Mutations in a minibinder against a MoaD/ThiS family protein from Gemmatimonadota

Target sequence: MTTPVRVFVNERPLEVPAGATARDAVRAADRGLERRLDDGSAYLTDGRGIRLAPETPLTAGSILRVVVTARQRIEGVDAHS

Starting binder sequence: MSKKAEEILEEYYELAKLNIKKDDSKEERAKLYYEYIKLAFKYLLEQGLITEEEKESNMMAYFLEKLEEED

Co-folded model of the target and the binder:
């Protein structure tokens, strides 16, 4: 087994294989969040708040924030507000 | 603070150093170090390695100490 590296998804520490992508880490943390990345209802930023592609390879200490947008679910539902 | 807790703090500090960029300003470096320090103390508290009082008493002091080392 390769030596894993420590990364952070929404402040949750987890270990991923060296060379894993941000999508891989999000999937390991929460498959629902991964699906939101794929359908455009969420996006990733790094620890500085700069947007990342899900294909970005991670290194030790990578901070990932998954930011859920409400737009995809809101189009018909949020009409009352 | 326990030996285990100190090892984790050192580990997270090293992770922070790996993620500092050469063109970061002092303010950007400080913000990033603080992110990793918050992650470390949160983890230590969640693991029962420190108490809430220890987090309250030590986190800012640790951060300020690391900022001075960065100069």
């Amino acid at each position: 087994m390769t030596t894993p590296v420590r990364v952070f998804v929404n402040e949750r520490p987890l270990e991923v294989p060296a060379g894993a992508t941000a999508r891989d880490a999000v999937r390991a943390a929460d498959r629902g969040l991964e699906r939101r990345l794929d359908d455009g209802s969420a996006y990733l930023t790094d620890g500085r708040g700069i947007r990342l592609a899900p294909e970005t390879p991670l290194t030790a200490g990578s901070i990932l924030r998954v930011v859920v947008t409400a737009r995809q679910r809101i189009e018909g539902v949020d009409a009352h507000s | 603070m326990s030996k285990k807790a100190e090892e984790i703090l050192e580990e997270y500090y090293e992770l922070a150093k790996l993620n500092i960029k050469k063109d970061d300003s002092k303010e950007e470096r400080a913000k990033l170090y603080y992110e990793y320090i918050k992650l470390a103390f949160k983890y230590l508290l969640e693991q029962g390695l420190i108490t809430e009082e220890e987090k309250e008493s030590n986190m800012m002091a640790y951060f300020l100490e690391k900022l001075e080392e960065e100069d």

All structures and binding effects below are computed estimates, not measurements.

Design 1. The starting binder, the first reference, receives isoleucine in place of Leu15 and glutamine in place of Asp24. Leu15 lies against target Arg6, Phe8, Ala60 and Gly61, and Asp24 forms a salt bridge with target Arg48. The mutations make for a worse predicted binder. Ile15 only grazes the target, Gln24 makes no lasting contact, and binder Asn19 loses its backbone hydrogen bond to Arg48. Both shape and charge may contribute.

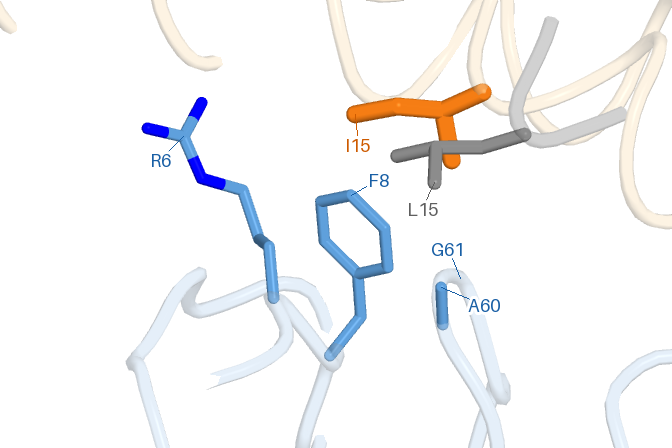
Isoleucine in place of Leu15, with the old side chain gray, the new one orange, and target Arg6, Phe8, Ala60 and Gly61 blue. Throughout, dashed lines are the polar contacts of just the one model drawn; the description keeps to bonds found in a majority of the models.

Design 2. Helix 2 takes glycine in place of Tyr36 and asparagine in place of Tyr43. Tyr36 contacts target Phe8, Gly61 and Ile63 and hydrogen-bonds to the Gly61 backbone, while Tyr43 rests on target Pro13. The complex is predicted to be far less stable. No reliable binding arrangement emerges, plausibly because much nonpolar surface is removed.

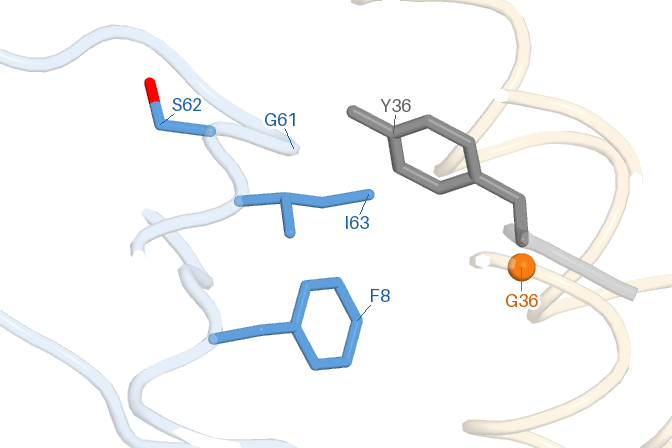
Glycine in place of Tyr36, with target Phe8, Gly61 and Ile63.

Design 3. This design has arginine in place of Glu35, which pairs with target Arg65, and lysine in place of Glu69, which lies outside the interface in helix 3. Interaction is predicted to be favoured, and this becomes the reference. Arg35 lies along target Gly47 and Ile63 and hydrogen-bonds to the Gly47 backbone, apparently outweighing repulsion from Arg65. Lys69 makes no lasting contact, though its effect is not isolated.

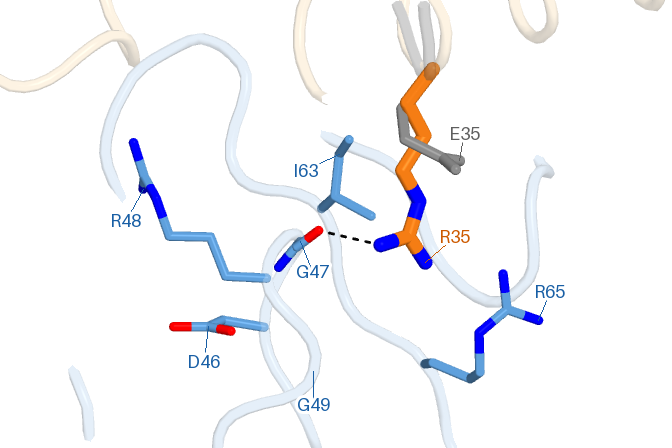
Arginine in place of Glu35, with target Gly47, Ile63 and Arg65.

Design 4. Threonine goes in place of Arg35, the partner of target Gly47, and arginine in place of Leu39, which covers target Phe8, Glu11 and Ile63. The predicted interaction is severely undermined. Thr35 loses the hydrogen bond and scarcely reaches the target. Arg39 keeps leucine's contacts but brings positive charge near target Arg65, a likely further cost.

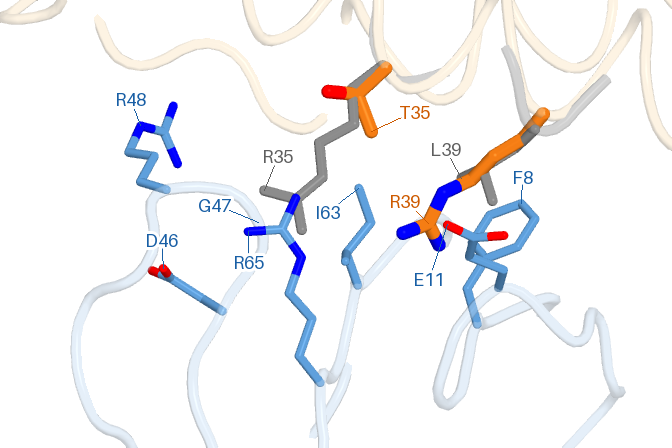
Threonine in place of Arg35 and arginine in place of Leu39, with target Phe8, Gly47, Ile63 and Arg65.

Design 5. The binder's loop takes glutamine in place of both Ile20, which brushes target Arg48, and Asp24, which pairs with it. The predicted verdict is a loss. Neither glutamine holds a contact, binder Asn19 and Lys21 lose their contacts with Arg48, and binder Arg35 loses its hydrogen bond. The Asp24 salt bridge may help position its neighbours.

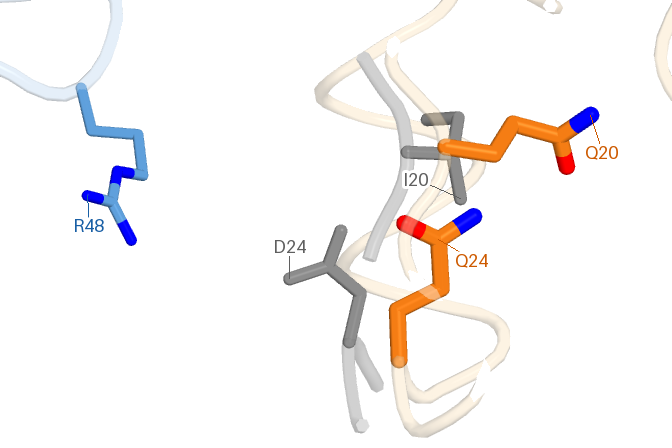
Glutamine in place of Ile20 and Asp24, with target Arg48.

Design 6. Phenylalanine is introduced in place of both Leu39, on target Phe8, Glu11 and Ile63, and Tyr43, on target Pro13. The binder is expected to bind more loosely. Both rings keep the same partners. Binder Lys42 stops packing against target Glu11 and binder Asn19 gains contact with target Gly61, but these shifts do not clearly explain the result.

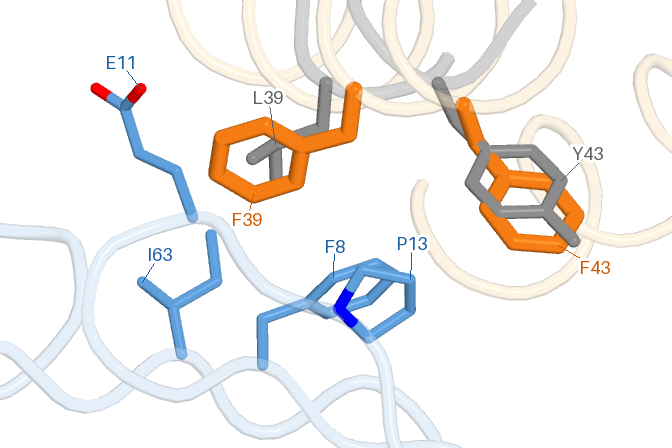
Phenylalanine in place of Leu39 and Tyr43, with target Phe8, Glu11, Pro13 and Ile63.

Design 7. The mutations are threonine in place of Asn19, which hydrogen-bonds to target Arg48 and Ala60, and alanine in place of Arg35, which bonds to target Gly47. They make for a much worse predicted binder. Thr19 keeps the Arg48 bond and touches target Gly61 but loses Ala60, while Ala35 only skims target Ile63. Both side chains are probably too short to reach their backbone partners.

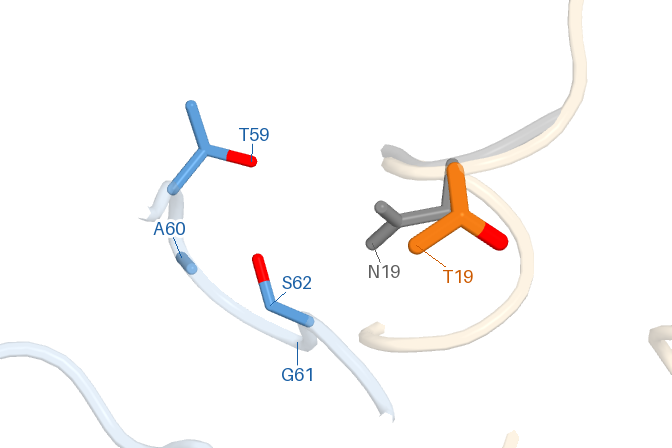
Threonine in place of Asn19, with target Ala60 and Gly61.

Design 8. The binder acquires phenylalanine in place of Leu15, which sits on target Arg6, Phe8, Ala60 and Gly61, and aspartate in place of Tyr43, on target Pro13. The modelled complex is less stable. Phe15 keeps those partners, and Asp43 trades Pro13 for a salt bridge with Arg6. Binder Arg35, Tyr36 and Lys42 each lose a packing contact, suggesting that helix 2 sits less snugly.

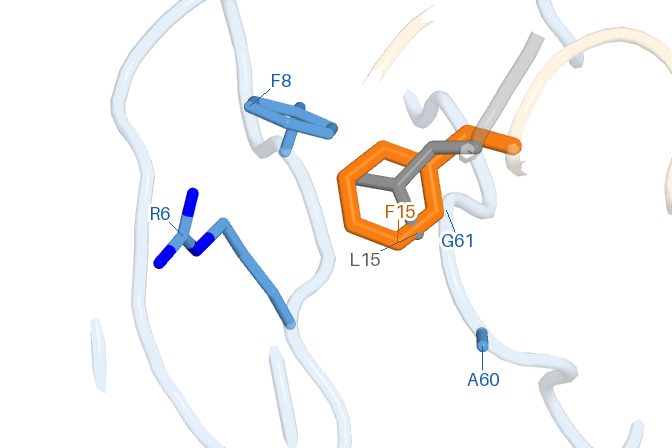
Phenylalanine in place of Leu15, with target Arg6, Phe8, Ala60 and Gly61.

Design 9. Serine stands in place of Arg35 and isoleucine in place of Tyr36, residues that hydrogen-bond to the target backbone at Gly47 and Gly61, respectively. Interaction is predicted to be strongly disfavoured. The binder has no dependable placement, perhaps because both bonds and their surrounding packing are disrupted together.

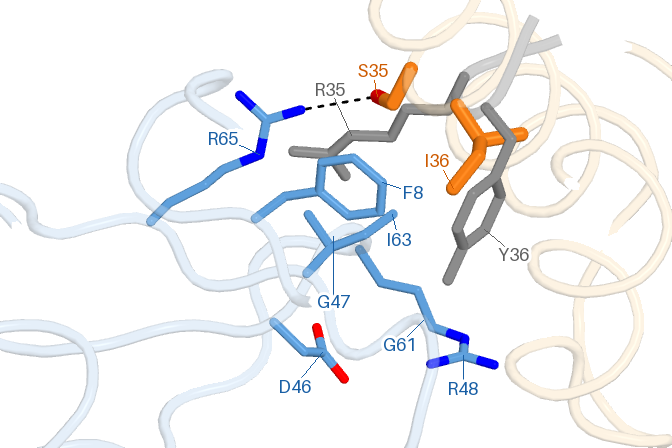
Serine in place of Arg35 and isoleucine in place of Tyr36, with target Phe8, Gly47, Gly61 and Ile63.

Design 10. Helix 1 takes asparagine in place of Glu11, which forms a salt bridge with target Arg6, and leucine in place of Tyr12, which leans on target Phe8. The computed interaction is greatly weakened. The binding geometry becomes uncertain, and the loss of charge, of aromatic packing or of both could be responsible.

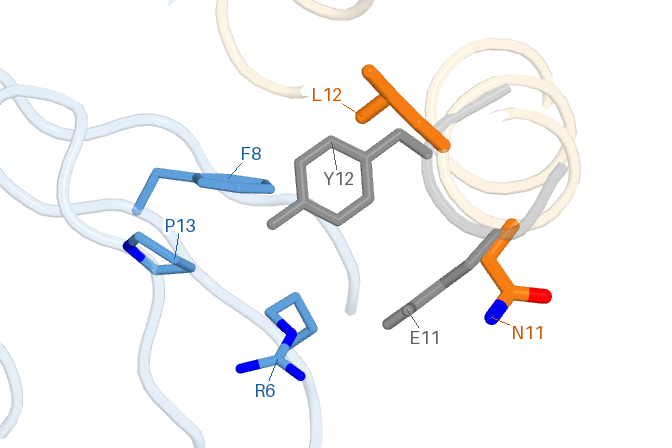
Asparagine in place of binder Glu11 and leucine in place of Tyr12, overlaid on the earlier design's pose, with target Arg6, Phe8 and Pro13.

Design 11. This design has arginine in place of Lys21, which lies against the like-charged target Arg48, and isoleucine in place of Tyr43, on target Pro13. The predicted verdict is roughly neutral, and the reference stands. Both new residues retain the old contacts, suggesting that a nonpolar side chain need not be aromatic to cover Pro13.

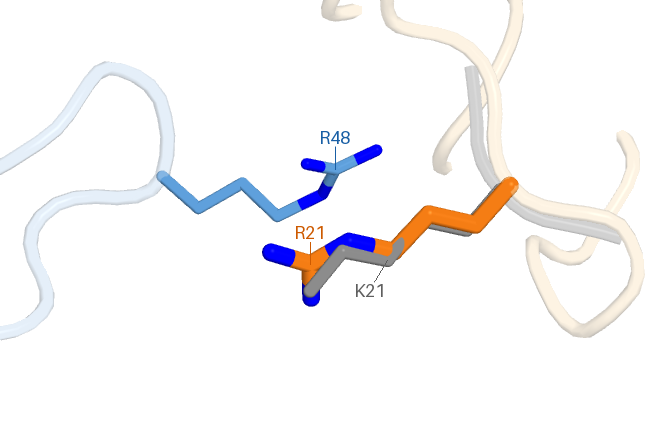
Arginine in place of Lys21, with target Arg48.

Design 12. The binder takes aspartate in place of Glu11 and leucine in place of Asp24, the salt-bridge partners of target Arg6 and Arg48. It is expected to bind much more loosely. No well-defined complex is obtained. Asp11 keeps its charge but may fall short of Arg6, and Leu24 has no charge to offer Arg48.

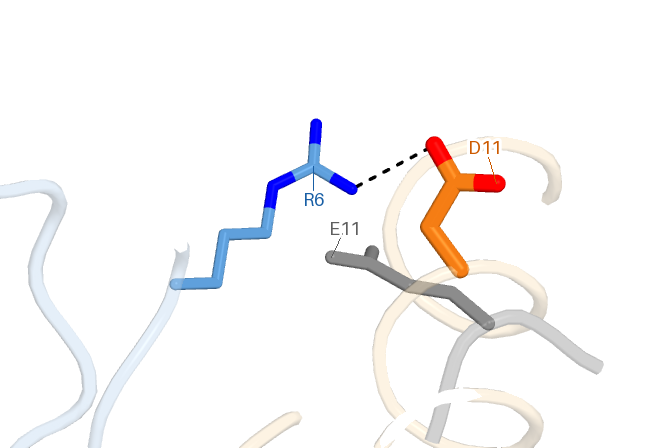
Aspartate in place of binder Glu11, with target Arg6.

Design 13. Isoleucine goes in place of Leu15, on the target patch around Phe8 and Gly61, and tyrosine in place of Leu18, which just reaches target Ala60. The pair makes for a far worse predicted binder. Tyr18 settles against Ala60, but Ile15 retains only a glancing contact with Gly61. As in design 1, isoleucine's branching near the backbone seems to fit poorly.

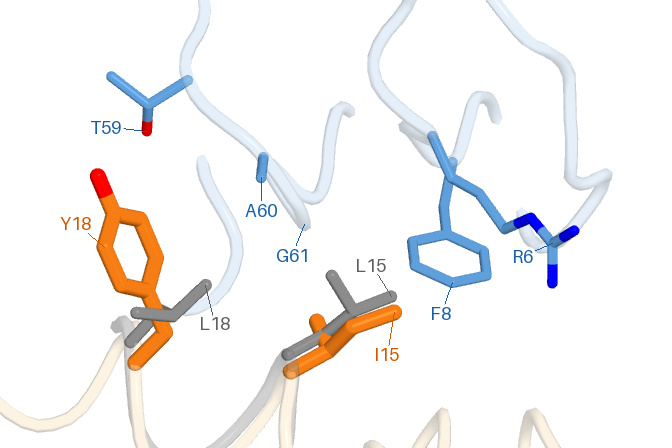
Isoleucine in place of Leu15 and tyrosine in place of Leu18, with target Arg6, Phe8, Ala60 and Gly61.

Design 14. The binder acquires leucine in place of Lys21, beside target Arg48, and phenylalanine in place of Tyr36, which hydrogen-bonds to target Gly61. The complex is predicted to be much less stable. Leu21 still touches Arg48. Phe36 keeps target Phe8 and Ile63 but loses Gly61, which binder Asn19 now hydrogen-bonds to. The missing hydroxyl is a likely cause, although it is not tested alone.

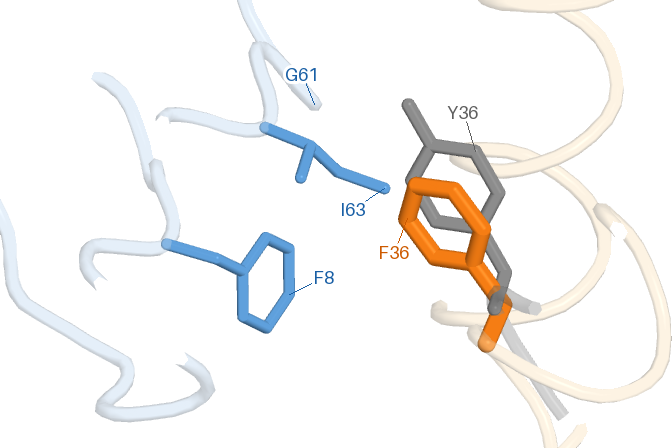
Phenylalanine in place of Tyr36, with target Phe8, Gly61 and Ile63.

Design 15. The mutations are arginine in place of Lys21, against target Arg48, and glutamate in place of Leu32, which lightly touches target Gly47 and Arg48. Interaction is predicted to be favoured, and this becomes the reference. Glu32 forms a salt bridge with Arg48, Arg21 stays nearby without packing, and binder Arg35 shifts its packing from target Ile63 to Arg48. The added bridge plausibly explains the gain, but neither mutation is isolated.

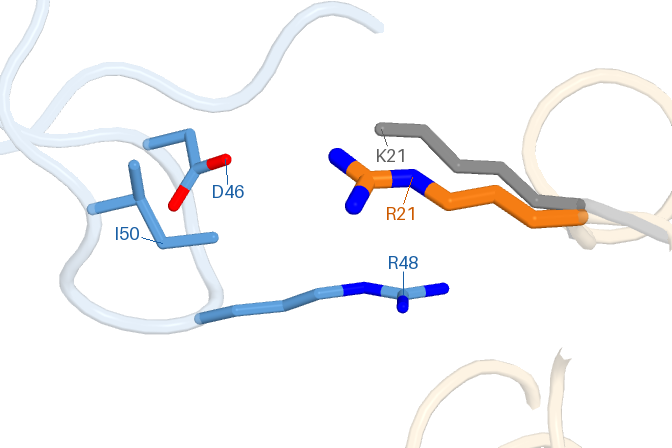
Arginine in place of Lys21, with target Asp46, Arg48 and Ile50.

Design 16. The loop takes asparagine in place of Arg21, near target Arg48, and glutamate in place of Asp24, which pairs with Arg48. The predicted interaction is undermined. Glu24 keeps the salt bridge, Asn21 makes no lasting contact, and binder Asn19 loses its bond to Arg48. The longer acid may shift the loop, offsetting any relief from charge repulsion.

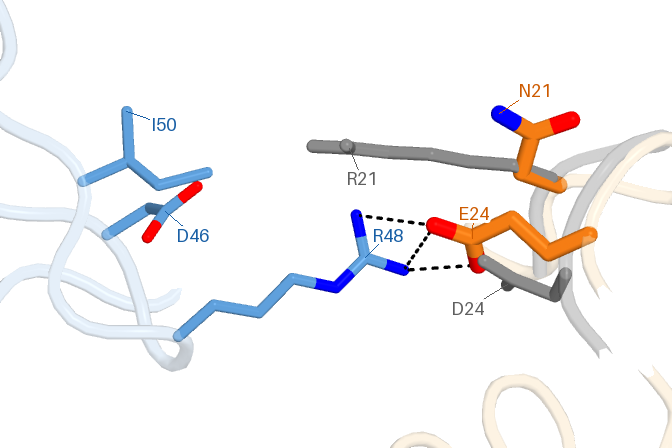
Asparagine in place of Arg21 and glutamate in place of Asp24, with target Asp46, Arg48 and Ile50.

Design 15 is the best overall, carrying Arg21, Glu32, Arg35 and Lys69. It has a confidently modelled interface and is predicted to bind far better than the starting binder.

Final binder sequence: MSKKAEEILEEYYELAKLNIRKDDSKEERAKEYYRYIKLAFKYLLEQGLITEEEKESNMMAYFLEKLEKED

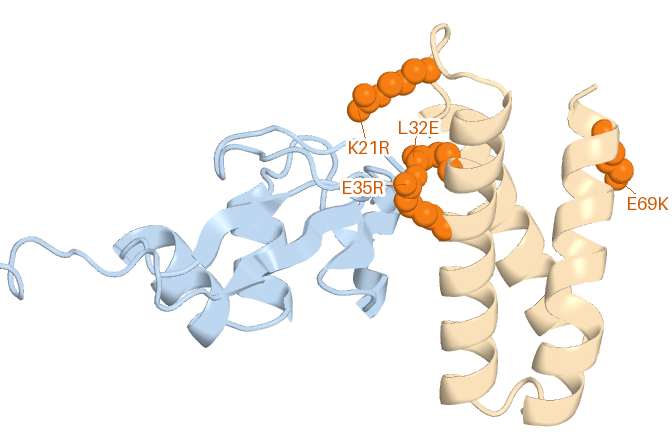
The final complex, with the target pale blue, the binder pale orange and the mutated side chains as orange spheres.

The predictions favour a binder that covers the target's Phe8, Gly61 and Ile63 patch with Leu15, Tyr36 and Leu39, supported by Tyr12. Side chains that reach the target backbone also appear important: Asn19 to Ala60, Arg35 to Gly47 and the Tyr36 hydroxyl to Gly61. Around this core, the predictions favour complementary charges, with binder Glu11 facing target Arg6, binder Asp24 and Glu32 facing target Arg48, and binder Lys42 facing target Glu11. Position 21 appears to accept lysine or arginine, and position 43 tyrosine or isoleucine.

Because mutations come in pairs, single-position preferences remain inferences. The predictions argue against shortening residues 11, 19 or 35, replacing Asp24 or Tyr36, placing isoleucine or phenylalanine at 15, and placing arginine or phenylalanine at 39.